A nanobody against the SRP19 protein of Archaeoglobus fulgidus

The target was the 19 kDa protein of the Archaeoglobus fulgidus signal recognition particle, the RNA-protein complex that directs newly made proteins to the membrane. The site considered here comprised one face of a helix, a neighboring beta strand and the loop residues at either end of that strand.

Target sequence: MKECVVWTVNLDSKKSRAEGRRIPRRFAVPNVKLHELVEACKELGLKFRAEEKKYPKSWWEEGGRVVVEKRGTKTKLMIELARKIAEIREQKREQKKDKKKKKK

Starting nanobody (VHH) sequence: DVQLVESGGGLVQPGGSLRLSCAASGFTLSDYDNGWFRQAPGKEREFIGAIYPGGDSLYYAVSEKGRFTISRDNSKNTLYLQMNSLRPEDTAVYYCAAVSKYSARDILNGRMDYWGQGTLVTVSS

Predicted starting complex, target first:
Amino acid sequence: MKECVVWTVNLDSKKSRAEGRRIPRRFAVPNVKLHELVEACKELGLKFRAEEKKYPKSWWEEGGRVVVEKRGTKTKLMIELARKIAEIREQKREQKKDKKKKKK
Amino acid sequence: DVQLVESGGGLVQPGGSLRLSCAASGFTLSDYDNGWFRQAPGKEREFIGAIYPGGDSLYYAVSEKGRFTISRDNSKNTLYLQMNSLRPEDTAVYYCAAVSKYSARDILNGRMDYWGQGTLVTVSS
């Protein structure tokens, strides 16, 4: 099985390419957290191993990585993961709006 | 009746190893996210790591630094924590826990559906 390593910073629109972003900013998502990357892997049905780790050039920031099965190219996978993270964030906003309606 | 029961704790010398077990009854572990936590005297409960449905998807907190391994035997409905190279700082009550598979954030925040009662691990010369 082919695997690749994806760091939270690889998908983060708040990071420059020098700081570790590895996809075009237009596809990236701000302030990516490891638990969001994990959730995206789970929803896409990917096998993965996740670790909280400090990225070498951003050791003071919370972050992490997944070692994940590779489906297609690494760049395509990273864009798909970022898209899924954005979708999950939107789903959670919609759930909050629905709970507010039920309270009223 | 839903129950999680930890076992395998005890006194061990620094550098030693222990394997903790967590047997579940009343529900199927592999339908849930499962995790290990610990609480040292006078400290807040600390996340160690998690295993997700399917058994091939794992998450480890940085504090264990690769010394601990989580596994699950679905035929025995039992979660394991293998601890190697133990240090006095690892002295704590160790808890297993389970939560619905909806959110990895819930595991990291310690928002679990079920908790075991804990097993004490003492690492001392």
């Amino acid at each position: 099985m082919k695997e690749c390593v994806v760091w939270t910073v690889n998908l983060d629109s708040k990071k420059s390419r020098a700081e570790g972003r590895r996809i075009p900013r237009r596809f990236a998502v701000p302030n990516v957290k490891l638990h969001e990357l994990v959730e995206a892997c789970k929803e896409l049905g990917l096998k993965f191993r996740a670790e909280e780790k400090k990225y070498p050039k951003s050791w003071w920031e919370e972050g992490g990585r997944v070692v994940v099965e590779k489906r297609g190219t690494k760049t395509k996978l990273m864009i798909e993961l970022a898209r899924k993270i954005a979708e999950i964030r939107e789903q959670k906003r919609e759930q909050k709006k629905d709970k507010k309606k039920k309270k009223k | 009746d839903v129950q999680l029961v930890e076992s395998g704790g005890g006194l061990v010398q620094p550098g030693g190893s222990l394997r903790l077990s967590c047997a579940a009854s009343g529900f199927t572990l592999s339908d849930y996210d499962n995790g290990w936590f610990r609480q040292a005297p006078g400290k807040e409960r600390e996340f160690i790591g998690a295993i997700y449905p399917g058994g091939d998807s794992l998450y480890y907190a940085v504090s264990e630094k690769g010394r601990f391994t989580i596994s699950r035997d679905n035929s025995k409905n039992t979660l394991y924590l293998q601890m190697n190279s133990l240090r006095p700082e690892d002295t704590a009550v160790y808890y297993c826990a389970a939560v619905s598979k909806y959110s990895a954030r819930d595991i990291l925040n310690g928002r679990m559906d079920y908790w075991g009662q804990g097993t004490l691990v003492t690492v001392s010369s």

Residues are numbered sequentially along each chain, without an antibody numbering scheme. All structures and binding outcomes described here were predicted by computation, and none was measured in an experiment. Each design was made from the best one so far, called the baseline, and compared with it.

The first design, Y52D+S103K+R105T, gave a predicted loss. It replaced an aromatic ring in CDR2 with an acid and moved a positive charge along CDR3. Neither it nor the starting nanobody could be placed reliably on the target, so no contact explained the difference.

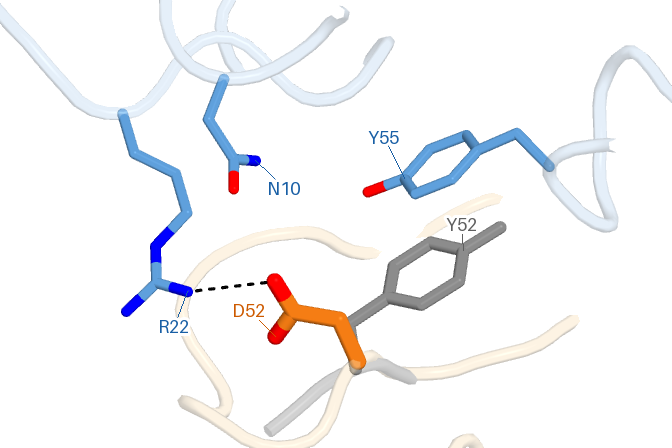
Y52D near target N10, R22 and Y55, with the old binder laid onto the new pose, the old side chain in gray, the new one in orange and target residues in blue. Dashes in these pictures mark polar contacts in a single prediction; the discussion ignores those that don't recur across predictions.

Y59H+K101Y+S103H was disfavored by the calculation. The CDR2 ring became smaller and more polar, while CDR3 lost a lysine and took on aromatic side chains. The position of the binder remained uncertain, and the starting sequence stayed as the baseline.

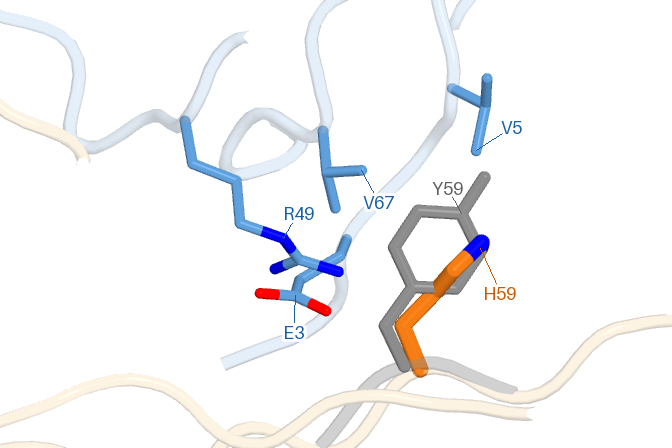
Y59H with target E3, V5, R49 and V67, the old binder superposed on the new pose.

Y52F+Y102G+A104V produced a large predicted gain and became the baseline. The binder now took up a well-defined position. Its F52, in CDR2, lay against target K42 and F48, between helix and strand. In CDR3, V104 rested on target H35, V38 and E39 and hydrogen bonded to E39 through its backbone, while G102 only grazed target K42. Removing a hydroxyl at 52 and adding methyl groups at 104 plausibly suited these partly nonpolar surfaces, and glycine may have let the loop come closer. This comparison could not divide the credit among the edits.

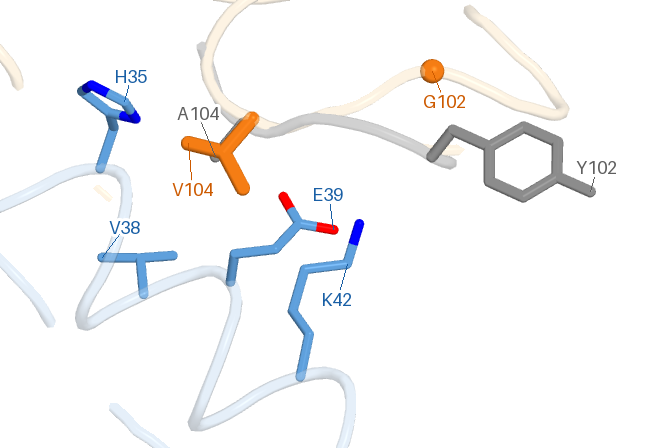
A104V and Y102G beside target H35, V38, E39 and K42.

S57L left the prediction essentially unchanged and was not kept. This CDR2 serine had touched target F48 and hydrogen bonded to its backbone. With leucine, which has no hydroxyl, the binder shifted. Binder L58 lost its backbone bonds to target F48 and A50, and binder Y59 left target L34. In exchange, the L57 backbone paired with target A50, and binder G54 and D56 bonded to target K47 and F48, respectively. One way of holding the strand had apparently replaced another of similar value.

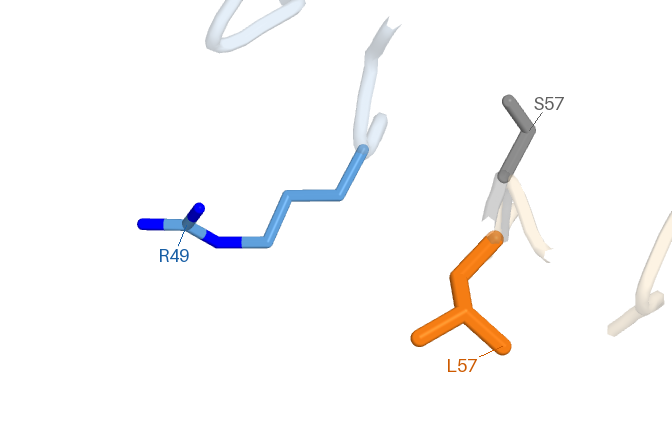
S57L near target R49, with the old binder laid onto the new pose.

The calculation strongly disfavored V104P+L108F+R111P, all in CDR3. Proline at 104 kept none of the valine's steady contacts with the helix, and binder R105 came away from target H35. F108 met target H35 and V38, and binder Y59 and S63 found new hydrogen bonds, while position 111 had no lasting contact before or after. Proline lacks a backbone NH to donate, which made V104P a likely cause, although it was not tested alone.

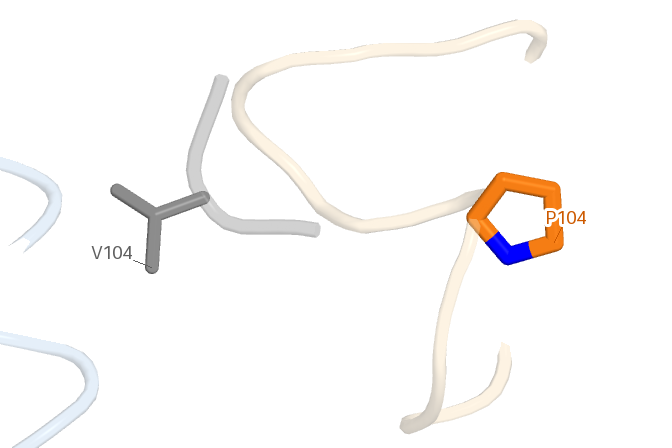
V104P with the old binder superposed on the new pose and no target residue near enough to draw.

G102W brought a predicted loss. Tryptophan at this CDR3 position only brushed target K42, as glycine had, so the large ring found little to bind. Contacts added elsewhere, including binder F52 against target V38, did not account for the result. The loop may have preferred the small size or backbone freedom of glycine.

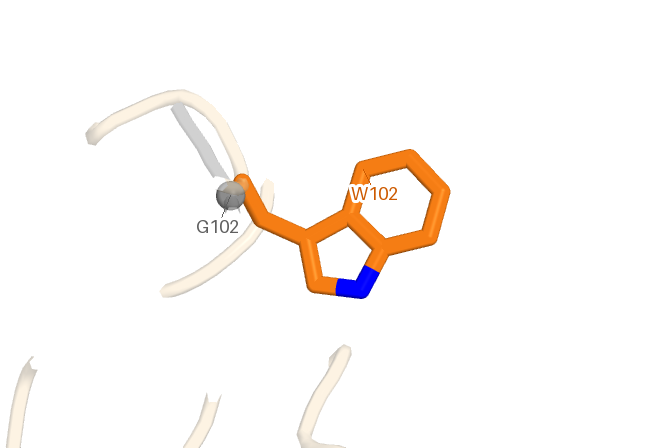
G102W, with no target residue close enough to be shown.

With S57M came a large predicted loss. The serine's hydrogen bond to the backbone of target F48 was no longer possible, and the binder ceased to have a dependable placement. Methionine seemingly failed to support the alternative arrangement that had accommodated leucine.

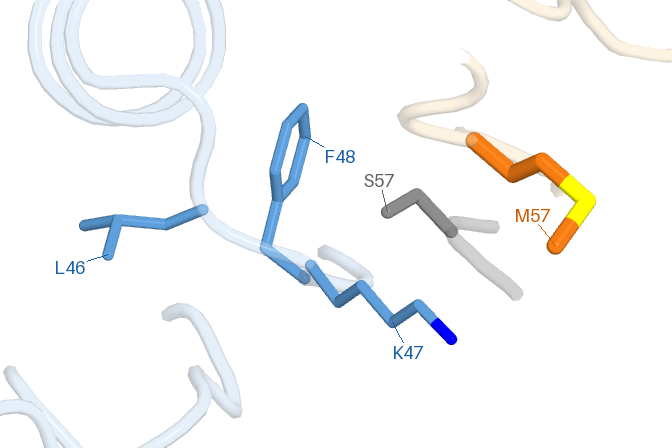
S57M beside target L46, K47 and F48.

L108E was disfavored. Both side chains at this CDR3 position made only marginal contact with target H35, but binder Y59 and Y60 lost their hold on target E52. Repulsion between the new carboxylate and that target glutamate could have loosened this end of the interface.

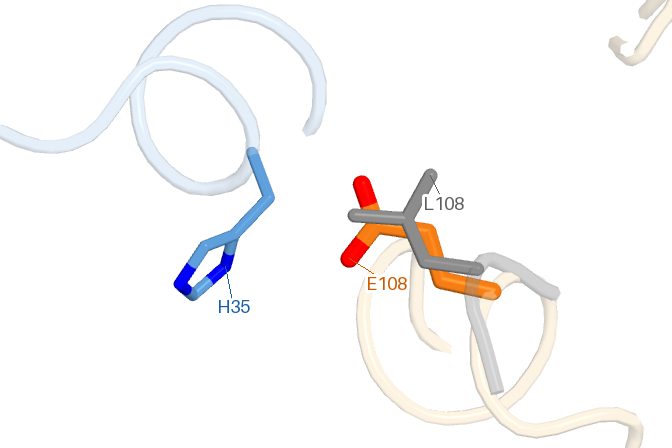
L108E next to target H35.

R105L gave a slight predicted gain and was carried forward. Arginine and leucine both leaned on target H35 from CDR3, so the contacts offered no clear explanation. Leucine may have supplied similar packing with a less flexible side chain and no charge to keep solvated.

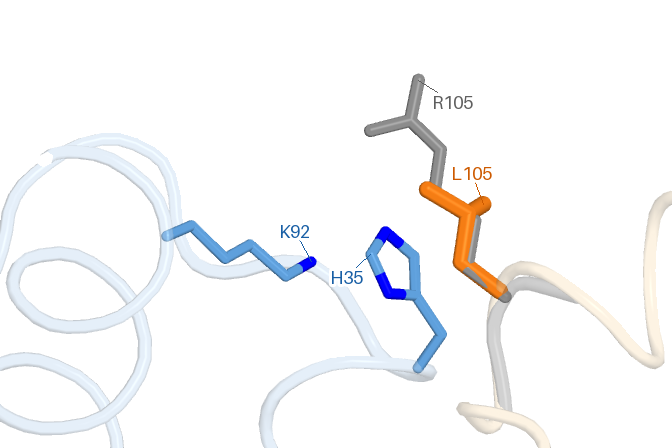
R105L with target H35 and K92.

G102T+L105R+L108F was heavily disfavored by the calculation. T102 stayed at the fringe of target K42, and both R105 and F108 lay against target H35. Binder D56 and S63 picked up contacts, but binder Y59 lost its packing on target V38. Undoing the small benefit of L105 seemed insufficient to explain so large a loss. A branched residue at 102 or crowding by the ring at 108 may have contributed.

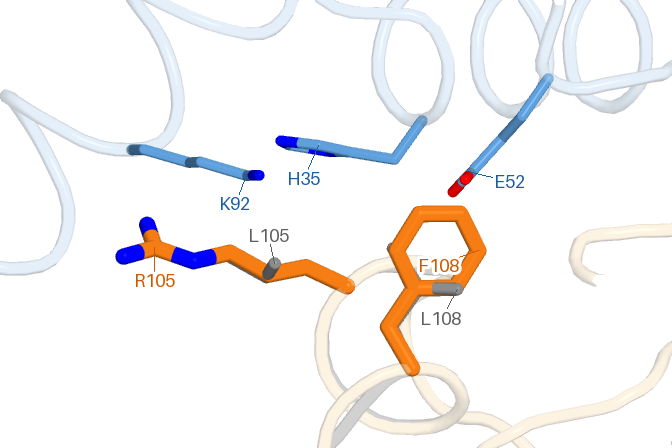
L108F and L105R with target H35, E52 and K92.

S57F resulted in a large predicted loss. The ring spread over target G45, L46, K47 and F48, a broader patch than serine had reached, but could not replace its hydrogen bond. Binder L58 also lost its backbone bond to target A50, and binder Y59 lost its contact with target L34 and its hydrogen bond to target E52. The extra surface apparently came at the cost of alignment along the strand.

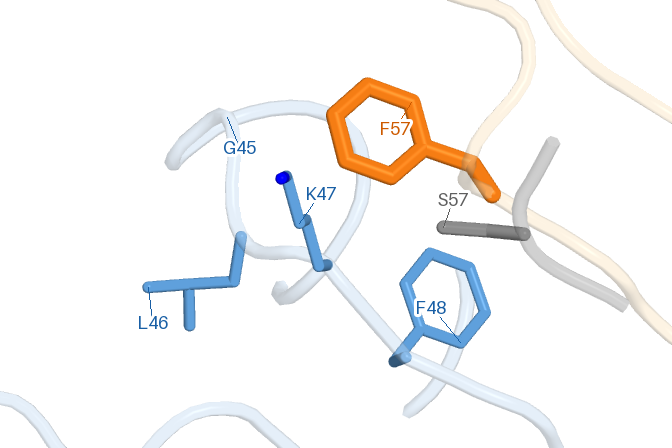
S57F beside target G45, L46, K47 and F48.

The calculation strongly disfavored Y59L. This CDR2 tyrosine had spanned L34 and V38 on the target helix and A50 and E52 on the strand, with a hydrogen bond to E52. Leucine retained only A50, and neighboring binder Y60 lost its backbone pairing with target E52. New contacts from binder D56, S57 and K65 did not compensate. The position appeared to need the reach and polar tip of tyrosine as well as its nonpolar surface.

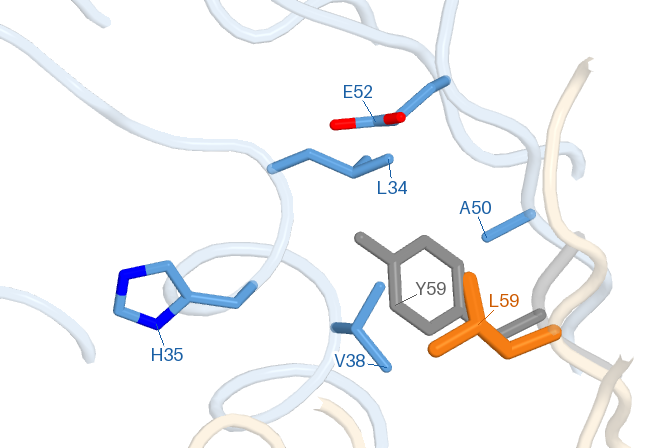
Y59L among target L34, H35, V38, A50 and E52.

S57G+K101D+L108E led to a predicted loss. Glycine gave up the serine's hydrogen bond to target F48, although binder D56 now paired with that backbone. In CDR3, D101 came just within reach of target K42, and E108 sat close to the like charge of target E52. Binder Y59 and Y60 disengaged from E52, as they had with L108E alone. This supported the idea of repulsion without establishing each edit's share.

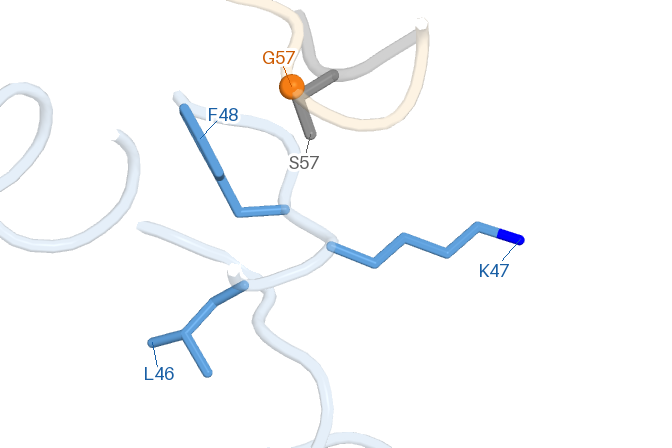
S57G near target L46, K47 and F48.

P53G was favored by the calculation and entered the baseline. Neither residue at this CDR2 position had a persistent contact with the target, and the new packing was between binder framework residue Y60 and target R49. The benefit was probably indirect: releasing the constraint of proline may have helped the following segment settle along the target strand.

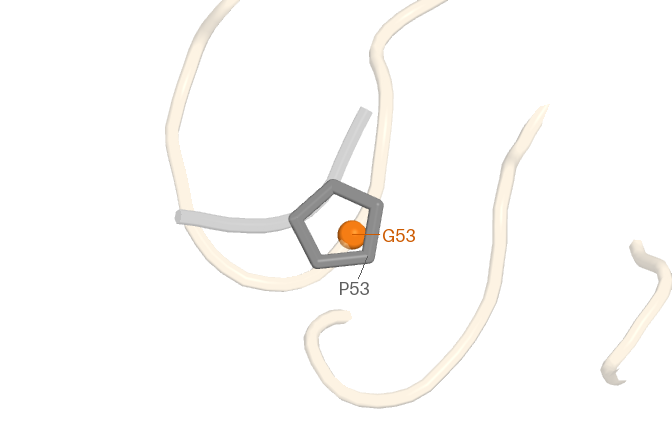
P53G, with no target residue near enough to draw.

S103H made no appreciable difference to the prediction, and serine was retained. Either side chain only skimmed target E39, although the backbone of binder G102 gained a hydrogen bond to target K42. This CDR3 side chain seemed to lie at the margin of the interface.

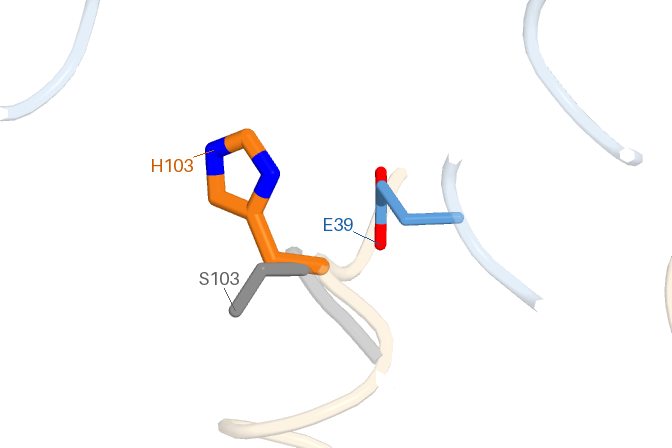
S103H next to target E39.

V104A gave a predicted loss. Alanine kept the backbone hydrogen bond to target E39 and still touched H35 and V38, but no longer packed against E39. Contacts gained by binder Y59, K65 and G102 did not offset the change. By isolating one of the earlier combined edits, this reversal suggested that valine's fuller coverage of the helix mattered in its own right.

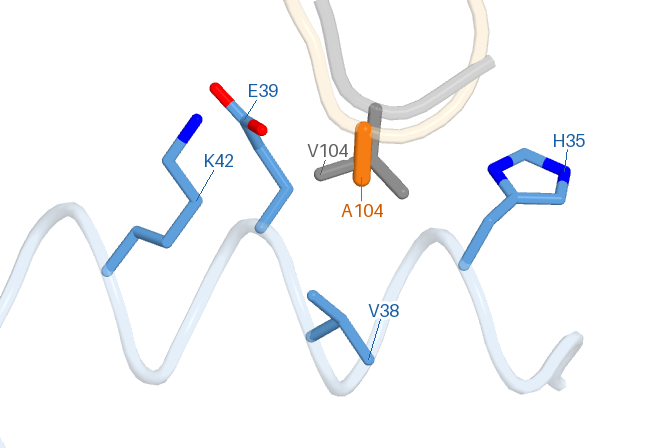
V104A with target H35, V38, E39 and K42.

F52Q caused a large predicted loss. In the baseline, the CDR2 phenylalanine sat among target V38, K42 and F48, whereas with glutamine the binder could not be positioned with confidence. A polar amide was presumably a poor partner for a patch formed by a valine, an aromatic ring and the hydrocarbon stem of a lysine.

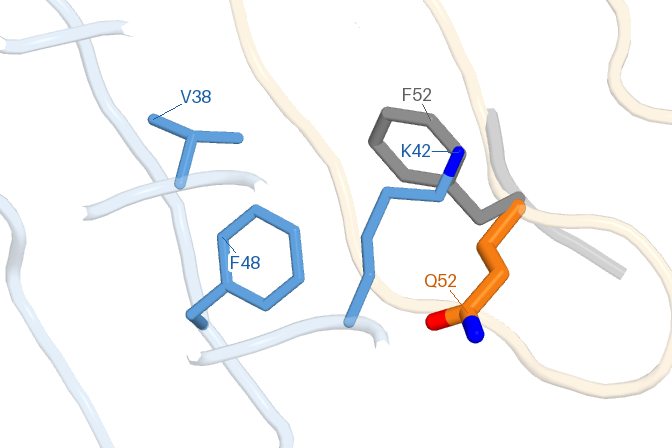
F52Q with target V38, K42 and F48.

The best design overall carried Y52F+P53G+Y102G+A104V+R105L and represented a large predicted gain over the starting nanobody, with a confidently modelled interface.

Final sequence: DVQLVESGGGLVQPGGSLRLSCAASGFTLSDYDNGWFRQAPGKEREFIGAIFGGGDSLYYAVSEKGRFTISRDNSKNTLYLQMNSLRPEDTAVYYCAAVSKGSVLDILNGRMDYWGQGTLVTVSS

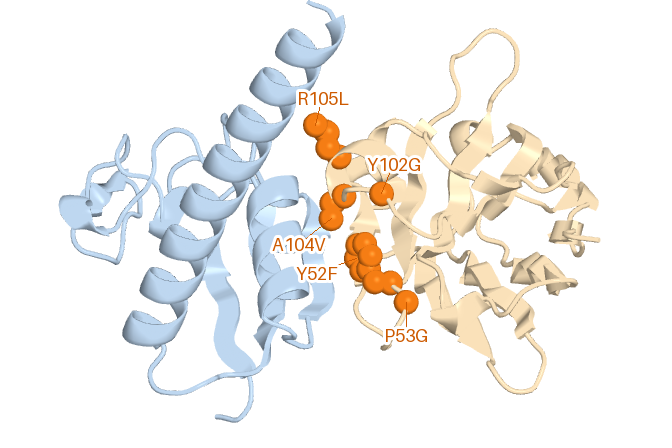
The whole final complex, with the target in pale blue, the binder in pale orange and the side chains that differ from the start as orange spheres.

Against this target, the predictions favored a binder that paired with the exposed strand and covered the adjoining helix. The backbones of binder L58, Y60 and V62 ran along target F48, A50 and E52. Around them, the preferred binder side chains were phenylalanine at 52 for the nonpolar patch, a small hydrogen-bonding serine at 57, and tyrosine at 59 to bridge helix and strand. On the helix, the calculation favored valine at 104 and, slightly, leucine at 105. Binder D33, in CDR1, formed a salt bridge with target K42 but was never varied. Glycine was preferred at 53 and 102, probably for its effect on loop shape.

The predictions argued against a polar residue at binder position 52, a shorter side chain at 59 or 104, tryptophan at 102, and an acid at 108 near target E52. Proline at 104 was also suspect, though seen only in combination, and bulk at 57 was neutral at best. Added contacts brought no predicted gain when they came at the expense of the strand pairing or the packing on the helix.